Engineer: The target is the copper chaperone CopZ from Gracilimonas: MKTLTKTILRSDELNCPSCVNNIESNLNSMEGIEKATVKFNSGKIEVDHNPELVTEDDLLAAVQQSGYSATVSPF

The starting antibody Fv, numbered sequentially along each chain, is: VH: EVQLVESGGGLVQPGGSLRLSCAASGFKKPKRNMDWVRQAPGKGLEWVADVALHNGAKIYNQRFKGRFTLSVDRSKNTLYLQMNSLRAEDTAVYYCARIPYFSRRFIYWGQGTLVTVSS VL: DIQMTQSPSSLSASVGDRVTITCKASQDISKRLAWYQQKPGKAPKLLIYSASKLKTGVPSRFSGSGSGTDFTLTISSLQPEDFATYYCQQGGSSTSTFGQGTKVEIK

Folding the sequences together gives this model.
Amino acid sequence: MKTLTKTILRSDELNCPSCVNNIESNLNSMEGIEKATVKFNSGKIEVDHNPELVTEDDLLAAVQQSGYSATVSPF
Amino acid sequence: EVQLVESGGGLVQPGGSLRLSCAASGFKKPKRNMDWVRQAPGKGLEWVADVALHNGAKIYNQRFKGRFTLSVDRSKNTLYLQMNSLRAEDTAVYYCARIPYFSRRFIYWGQGTLVTVSS
Amino acid sequence: DIQMTQSPSSLSASVGDRVTITCKASQDISKRLAWYQQKPGKAPKLLIYSASKLKTGVPSRFSGSGSGTDFTLTISSLQPEDFATYYCQQGGSSTSTFGQGTKVEIK
């Protein structure tokens, strides 16, 4: 059974609905991500993933590839 | 369950060509990478090439420039390594391996296929 | 081009010994380093990723440390099944580079 963890990222740059769709589409297409959800109102990106396949640094890189900067957050 | 099965190894003369296959199963998402890594008898591991499966982008170890070419048959979930102008130093076990899209960690490995380049 | 240098190239140790293997990168790779175990006739197995994180199923006697250019794999109490060759590998760029390997032999 795969070990899943939840990582929360935050970005101040989420200022349009297409930002949400782009980030969710990119993350949810990646091997090792179970589910990624962007909470537009809080700028929060919640990701359930296998940390052996996708690390926190990988998540930051993927968000940056979508055109946004983010940081890892505890909540 | 992720499985990688290499095939196509064998004995070939110097200057010859050989195509290796890696049949892959158990993946669920389009953004993933696959690689070839080789190991000469009694020697260490050497990375050969990488392909990003979702878009076909390829990166090669420059030591093999122009002699080795990757291709992918998405309908068969199979990665190929075309090896041309083979030399004795290409004698090795060739492993297919799978890595995450943004990181180079060789998490899944096949059992390898032996290529022997000898007269 | 990032080069990885392992030390030692081989070592002999007894069951129960603490074994330490080092790996140096030619430039800063942060924590983007992995360790693999390979037994004769078998494919390598991932032991440690991100310098210090244990892959699921790897015994806790294995640990990794380091950041930047200097990295260490430690086996706290060597077991007979730990006879193998160990490789470090940088994963920080578009290419991959392995160390030359460290063969661990049981006395």

Analyst: Every structure and binding outcome here is a computational prediction, not a measurement.

Engineer: What does VH K31A do to predicted affinity?

Analyst: Predicted affinity holds about steady. This CDR-H1 lysine hydrogen-bonds to target N26, S29 and E31, while alanine makes no lasting contact. New hydrogen bonds from VH R32 and Y101 may compensate. The parent sequence, our best design so far, stays.

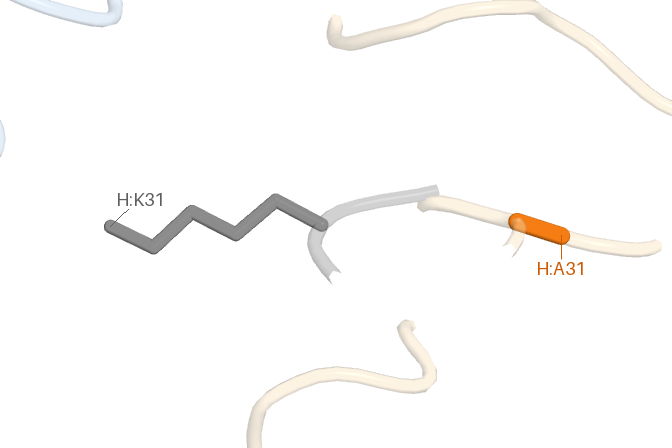
VH K31A, old binder overlaid on the new pose, has no target residue near enough to draw; close-ups show old side chains gray, new ones orange and target residues blue. Only one of the repeated predictions is pictured each time, with dashes for its possible hydrogen bonds; a bond that most other predictions lack is treated as absent in the text.

Engineer: Is VH K29E/R98S predicted to be a gain-of-affinity mutant?

Analyst: No, predicted affinity falls, and it is dropped. VH K29 hydrogen-bonds to the backbone of target N28 and I33, and VH R98 forms a salt bridge with target E31. The mutant has no reliable pose, but losing positive charge beside that glutamate plausibly hurts.

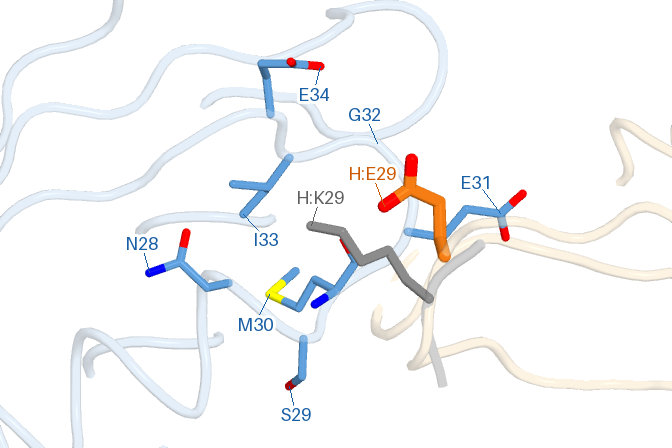
VH K29E beside target residues N28 through E34.

Engineer: Might VH Y108W be expected to bind more poorly?

Analyst: No, it is predicted to bind better, and it becomes the parent sequence. The CDR-H3 tyrosine only grazes target L53, whereas the larger tryptophan rests against it, probably burying more hydrophobic surface. CDR-H1 contacts also shift.

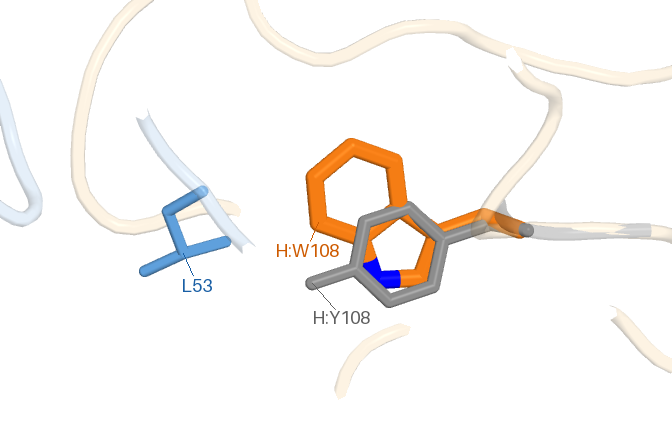
VH Y108W near target L53, with the old binder overlaid on the new pose.

Engineer: Weaker or stronger with VH I107D?

Analyst: Much weaker, by prediction, so isoleucine stays. It lies against target E52, where aspartate would put like charges together. That is an inference, since the mutant has no dependable pose.

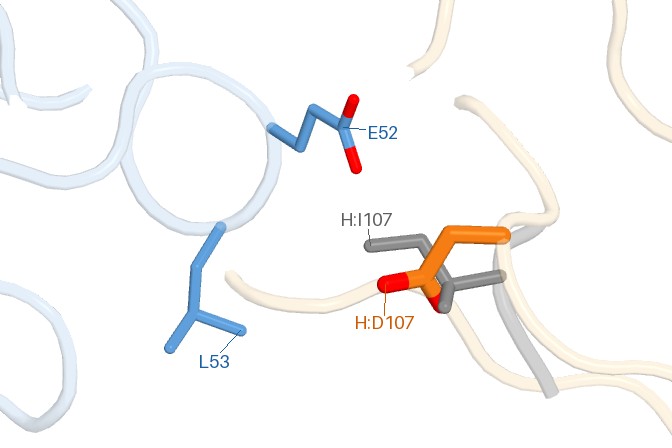
VH I107D with target E52 and L53.

Engineer: Would VL Y49W be expected to raise or lower binding relative to the parent sequence?

Analyst: It is predicted to lower it sharply, so it is discarded. This framework tyrosine contacts target P51, E52 and T55 and hydrogen-bonds to the E52 backbone. Tryptophan yields no trustworthy pose and may be too bulky.

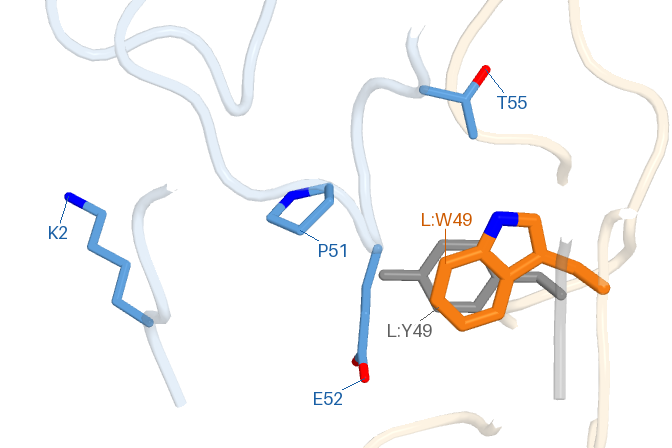
VL Y49W with target K2, P51, E52 and T55.

Engineer: Is predicted binding lost with VH F102Y?

Analyst: No, a gain is predicted, and we keep it. Both rings lie on the target helix at D58, A61, A62 and Q65, with a backbone hydrogen bond to D58. These unchanged contacts don't explain the gain.

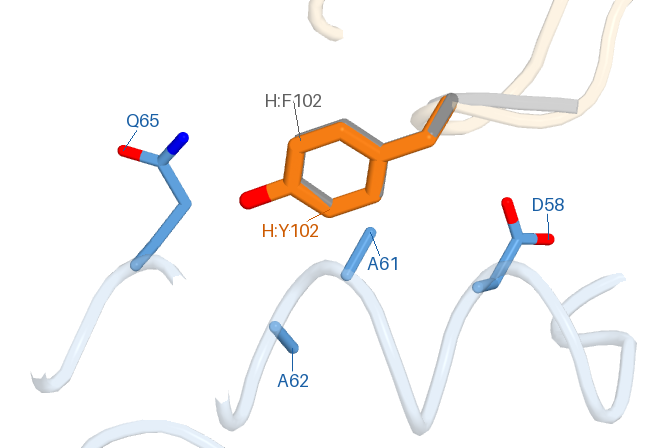
VH F102Y against target D58, A61, A62 and Q65.

Engineer: What does VH Y102I with VL K55Q do to modelled affinity?

Analyst: It lowers predicted affinity greatly, so neither is kept. The pair removes the ring on that helix and VL K55's salt bridge to target E52. No reliable pose emerges, and either loss could be responsible.

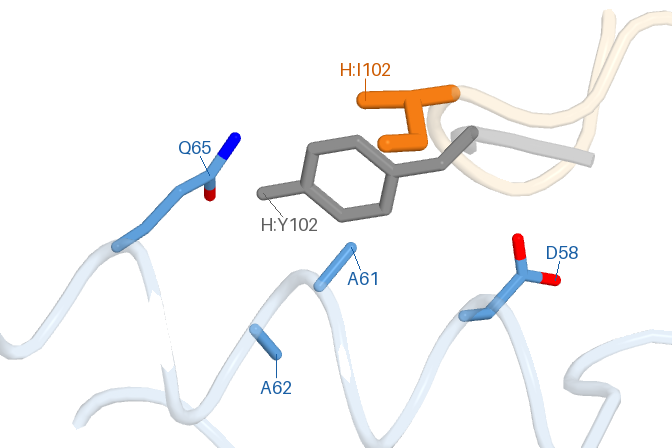
VH Y102I with target D58, A61, A62 and Q65.

Engineer: Is VH S103Y expected to be a gain-of-affinity change?

Analyst: No, predicted affinity drops steeply, and the parent sequence stands. Tyrosine leans on target D58 and keeps the backbone bond, but loses serine's side-chain hydrogen bonds to target T55 and D58. VL Y49 and K55 also lose polar contacts with target E52, which may add to the cost.

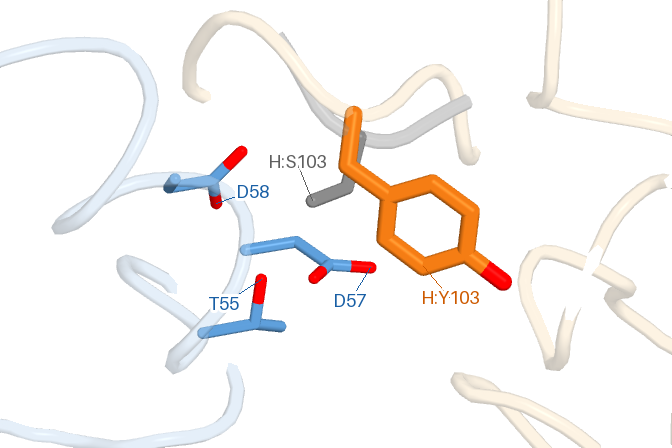
VH S103Y with target T55, D57 and D58.

Engineer: Might VH R32F/S103Y/W108Y be expected to bind more poorly?

Analyst: No, better binding is expected, and all three carry forward. VH F32 meets target E31, where arginine had no stable contact. VH Y103 now spreads across target D57, D58 and A61, and the restored VH Y108 still touches target L53. No single change can take the credit, but S103Y's effect apparently depends on its surroundings.

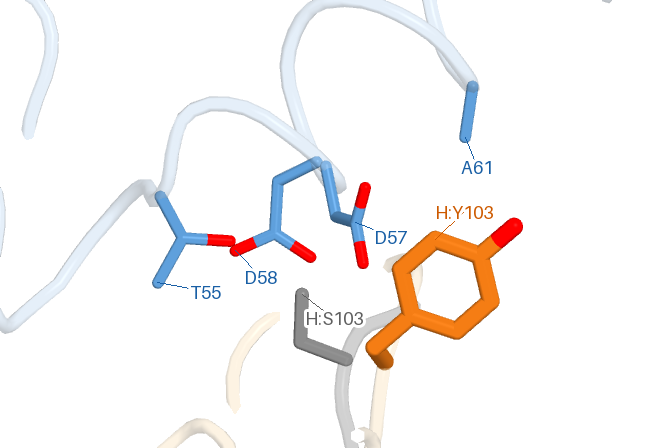
VH S103Y with target T55, D57, D58 and A61.

Engineer: Weaker or stronger with VH P30L/R98N?

Analyst: Weaker in the model, so both are dropped. VH L30 trades proline's packing on target S29 for a backbone hydrogen bond, and VH N98 loses arginine's contact with target E31. Lost loop rigidity or lost charge could be the cause.

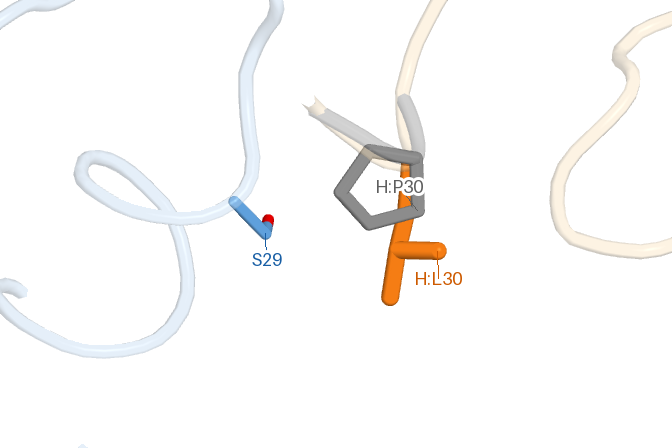
VH P30L beside target S29.

Engineer: On this parent sequence, would VL Y49W be predicted to raise or lower binding?

Analyst: Lower it greatly, the prediction says, so tyrosine stays. Tryptophan touches the same target P51, E52 and T55, but VH K31 and Y102 lose hydrogen bonds to target Q65 and N26, respectively. The bigger ring may nudge the whole interface.

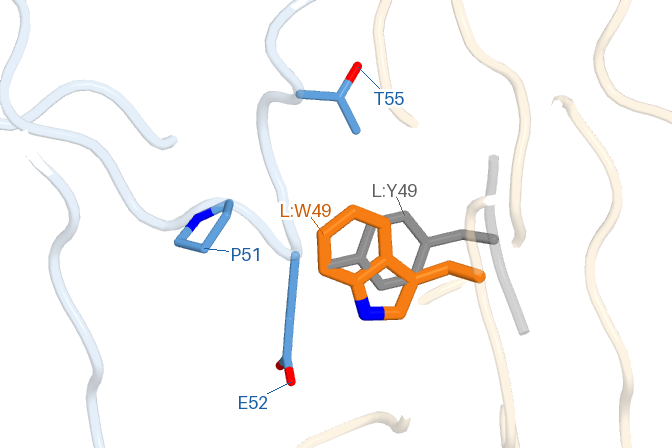
VL Y49W with target P51, E52 and T55.

Engineer: Is modelled binding lost with VH K31Q/Y101F/Y103F?

Analyst: Yes, a large decline is predicted, and the mutant is set aside. VH Q31 bonds to target N26 and S29 but loses Q65. VH F101 gains target M30, and VH F103 keeps tyrosine's contacts. Meanwhile VH Y102 loses target N26 and M30, which may matter, though the changes can't be separated.

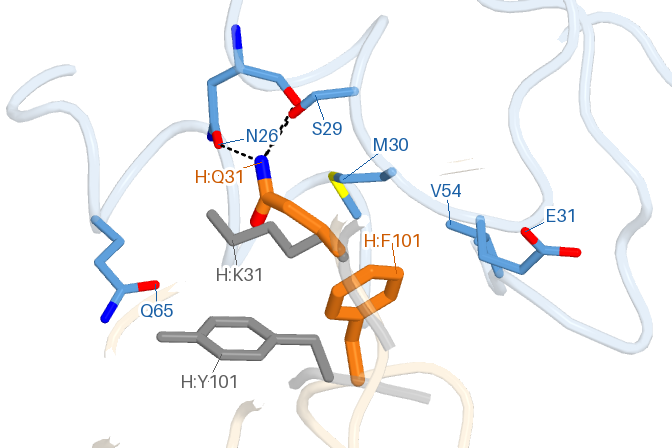
VH K31Q/Y101F with target N26, S29, M30, E31, V54 and Q65.

Engineer: What does VH Y102E do to computed affinity?

Analyst: It cuts predicted affinity heavily, so tyrosine remains. In this parent sequence, the tyrosine hydrogen-bonds to target N26 and Q65 and covers M30 and the helix face. Glutamate retains Q65 and A61 but loses N26, M30 and A62. A charge near target D58 probably substitutes poorly for a broad ring.

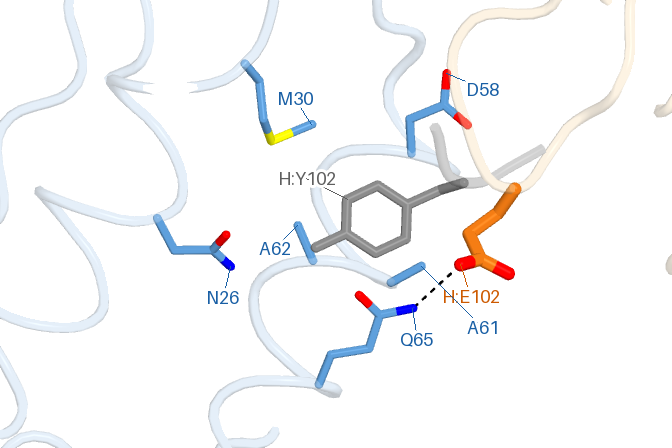
VH Y102E with target N26, M30, D58, A61, A62 and Q65.

Engineer: Is VH P30A with VL R32Y predicted to be a gain-of-affinity mutant?

Analyst: No, computed affinity is far lower, and neither is adopted. The changes remove the proline on target S29 and a CDR-L1 salt bridge to target D57. Without a credible pose, their shares are unclear.

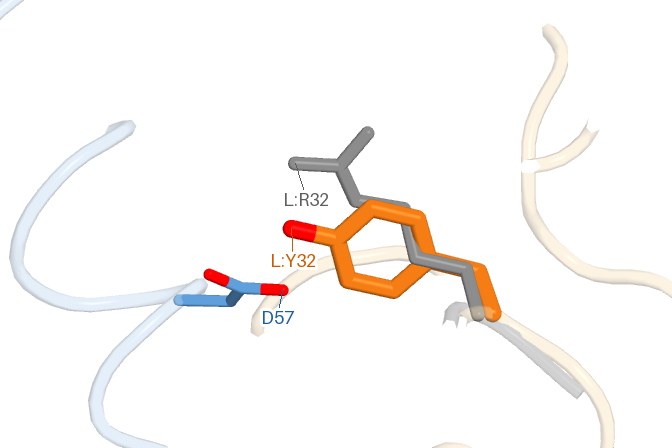
VL R32Y near target D57, overlaid on the earlier design's pose.

Engineer: Might VH K28F/K29Q/K31H be expected to bind more poorly?

Analyst: Yes, much poorer binding is expected, so the lysines stay. All three make backbone hydrogen bonds to target E31, and VH K29 and K31 reach further along that stretch. The mutant's pose is uncertain, but stripping so much positive charge may weaken attraction to this acidic target.

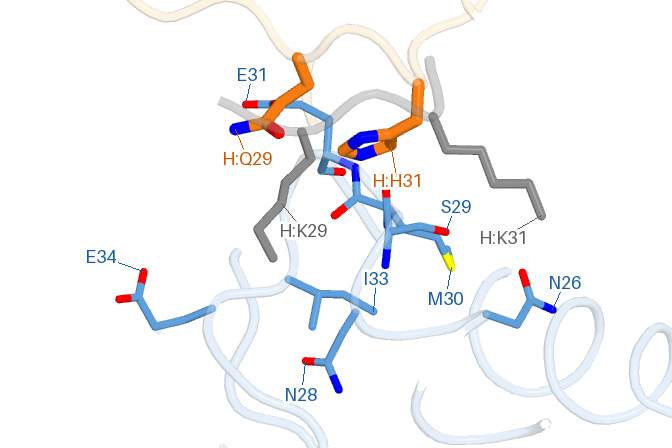
VH K29Q/K31H near target N26, N28 through E31, I33 and E34, overlaid on the earlier design's pose.

Engineer: Weaker or stronger with VH F32L?

Analyst: Neither, by prediction, and the parent sequence keeps phenylalanine. Leucine also rests on target E31, suggesting this contact needs no aromatic ring.

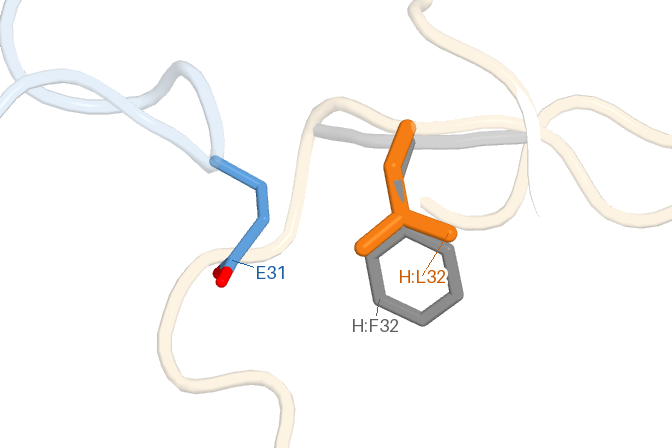
VH F32L beside target E31.

Engineer: Would VH I99T with VL Y49F be expected to raise or lower binding?

Analyst: The pair is predicted to raise it, and both are kept. VH position 99 makes no lasting target contact either way. VL F49 holds target E52 and T55 but releases P51, and VL K55 regains its salt bridge to target E52. That bridge may help, but neither change is tested alone.

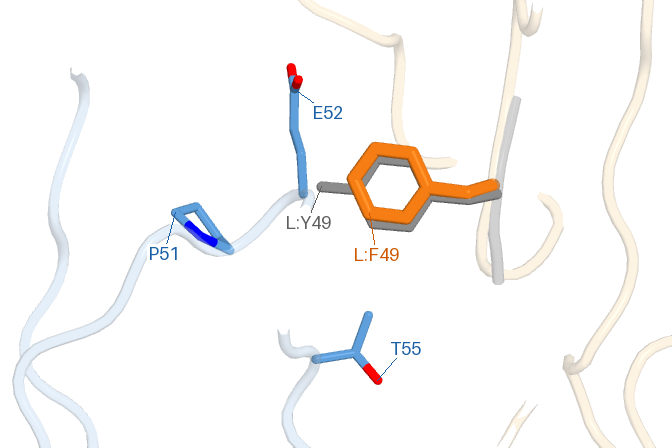
VL Y49F with target P51, E52 and T55.

Engineer: Which design is best overall?

Analyst: That one, with VH R32F/I99T/F102Y/S103Y and VL Y49F. It has a confidently modelled interface and is predicted to bind far better than the start: VH: EVQLVESGGGLVQPGGSLRLSCAASGFKKPKFNMDWVRQAPGKGLEWVADVALHNGAKIYNQRFKGRFTLSVDRSKNTLYLQMNSLRAEDTAVYYCARTPYYYRRFIYWGQGTLVTVSS VL: DIQMTQSPSSLSASVGDRVTITCKASQDISKRLAWYQQKPGKAPKLLIFSASKLKTGVPSRFSGSGSGTDFTLTISSLQPEDFATYYCQQGGSSTSTFGQGTKVEIK

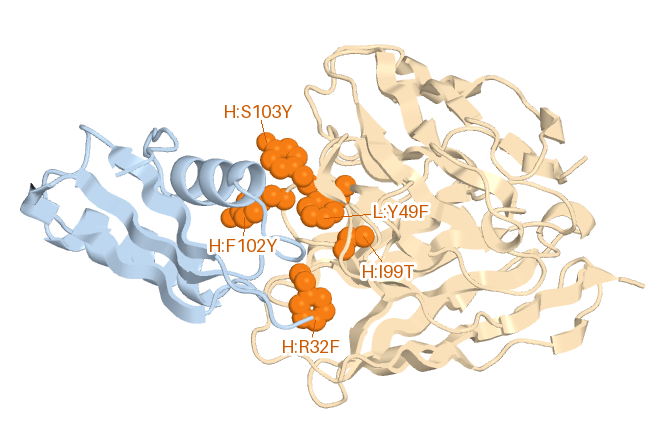
The final complex shows the target in pale blue, the binder in pale orange and side chains that differ from the start as orange spheres.

Engineer: What does this target want from a binder?

Analyst: The predictions favor tyrosine at VH 102, spanning target N26, M30 and the helix from D58 to Q65. Tyrosine at VH 103 extends that cover, but is favored only alongside other changes. Hydrophobic side chains suit VH 107 and 108 near target L53, and phenylalanine or leucine suits VH 32. VL 49 takes phenylalanine or tyrosine against target E52 and T55.

Around these, the favored design keeps CDR-H1 lysines along target N26 to I33, and pairs VH R105, VL R32 and VL K55 with target D58, D57 and E52. The predictions argue against acids at VH 102 or 107, tryptophan at VL 49, and combinations that remove VH P30 or basic residues facing the target's acids.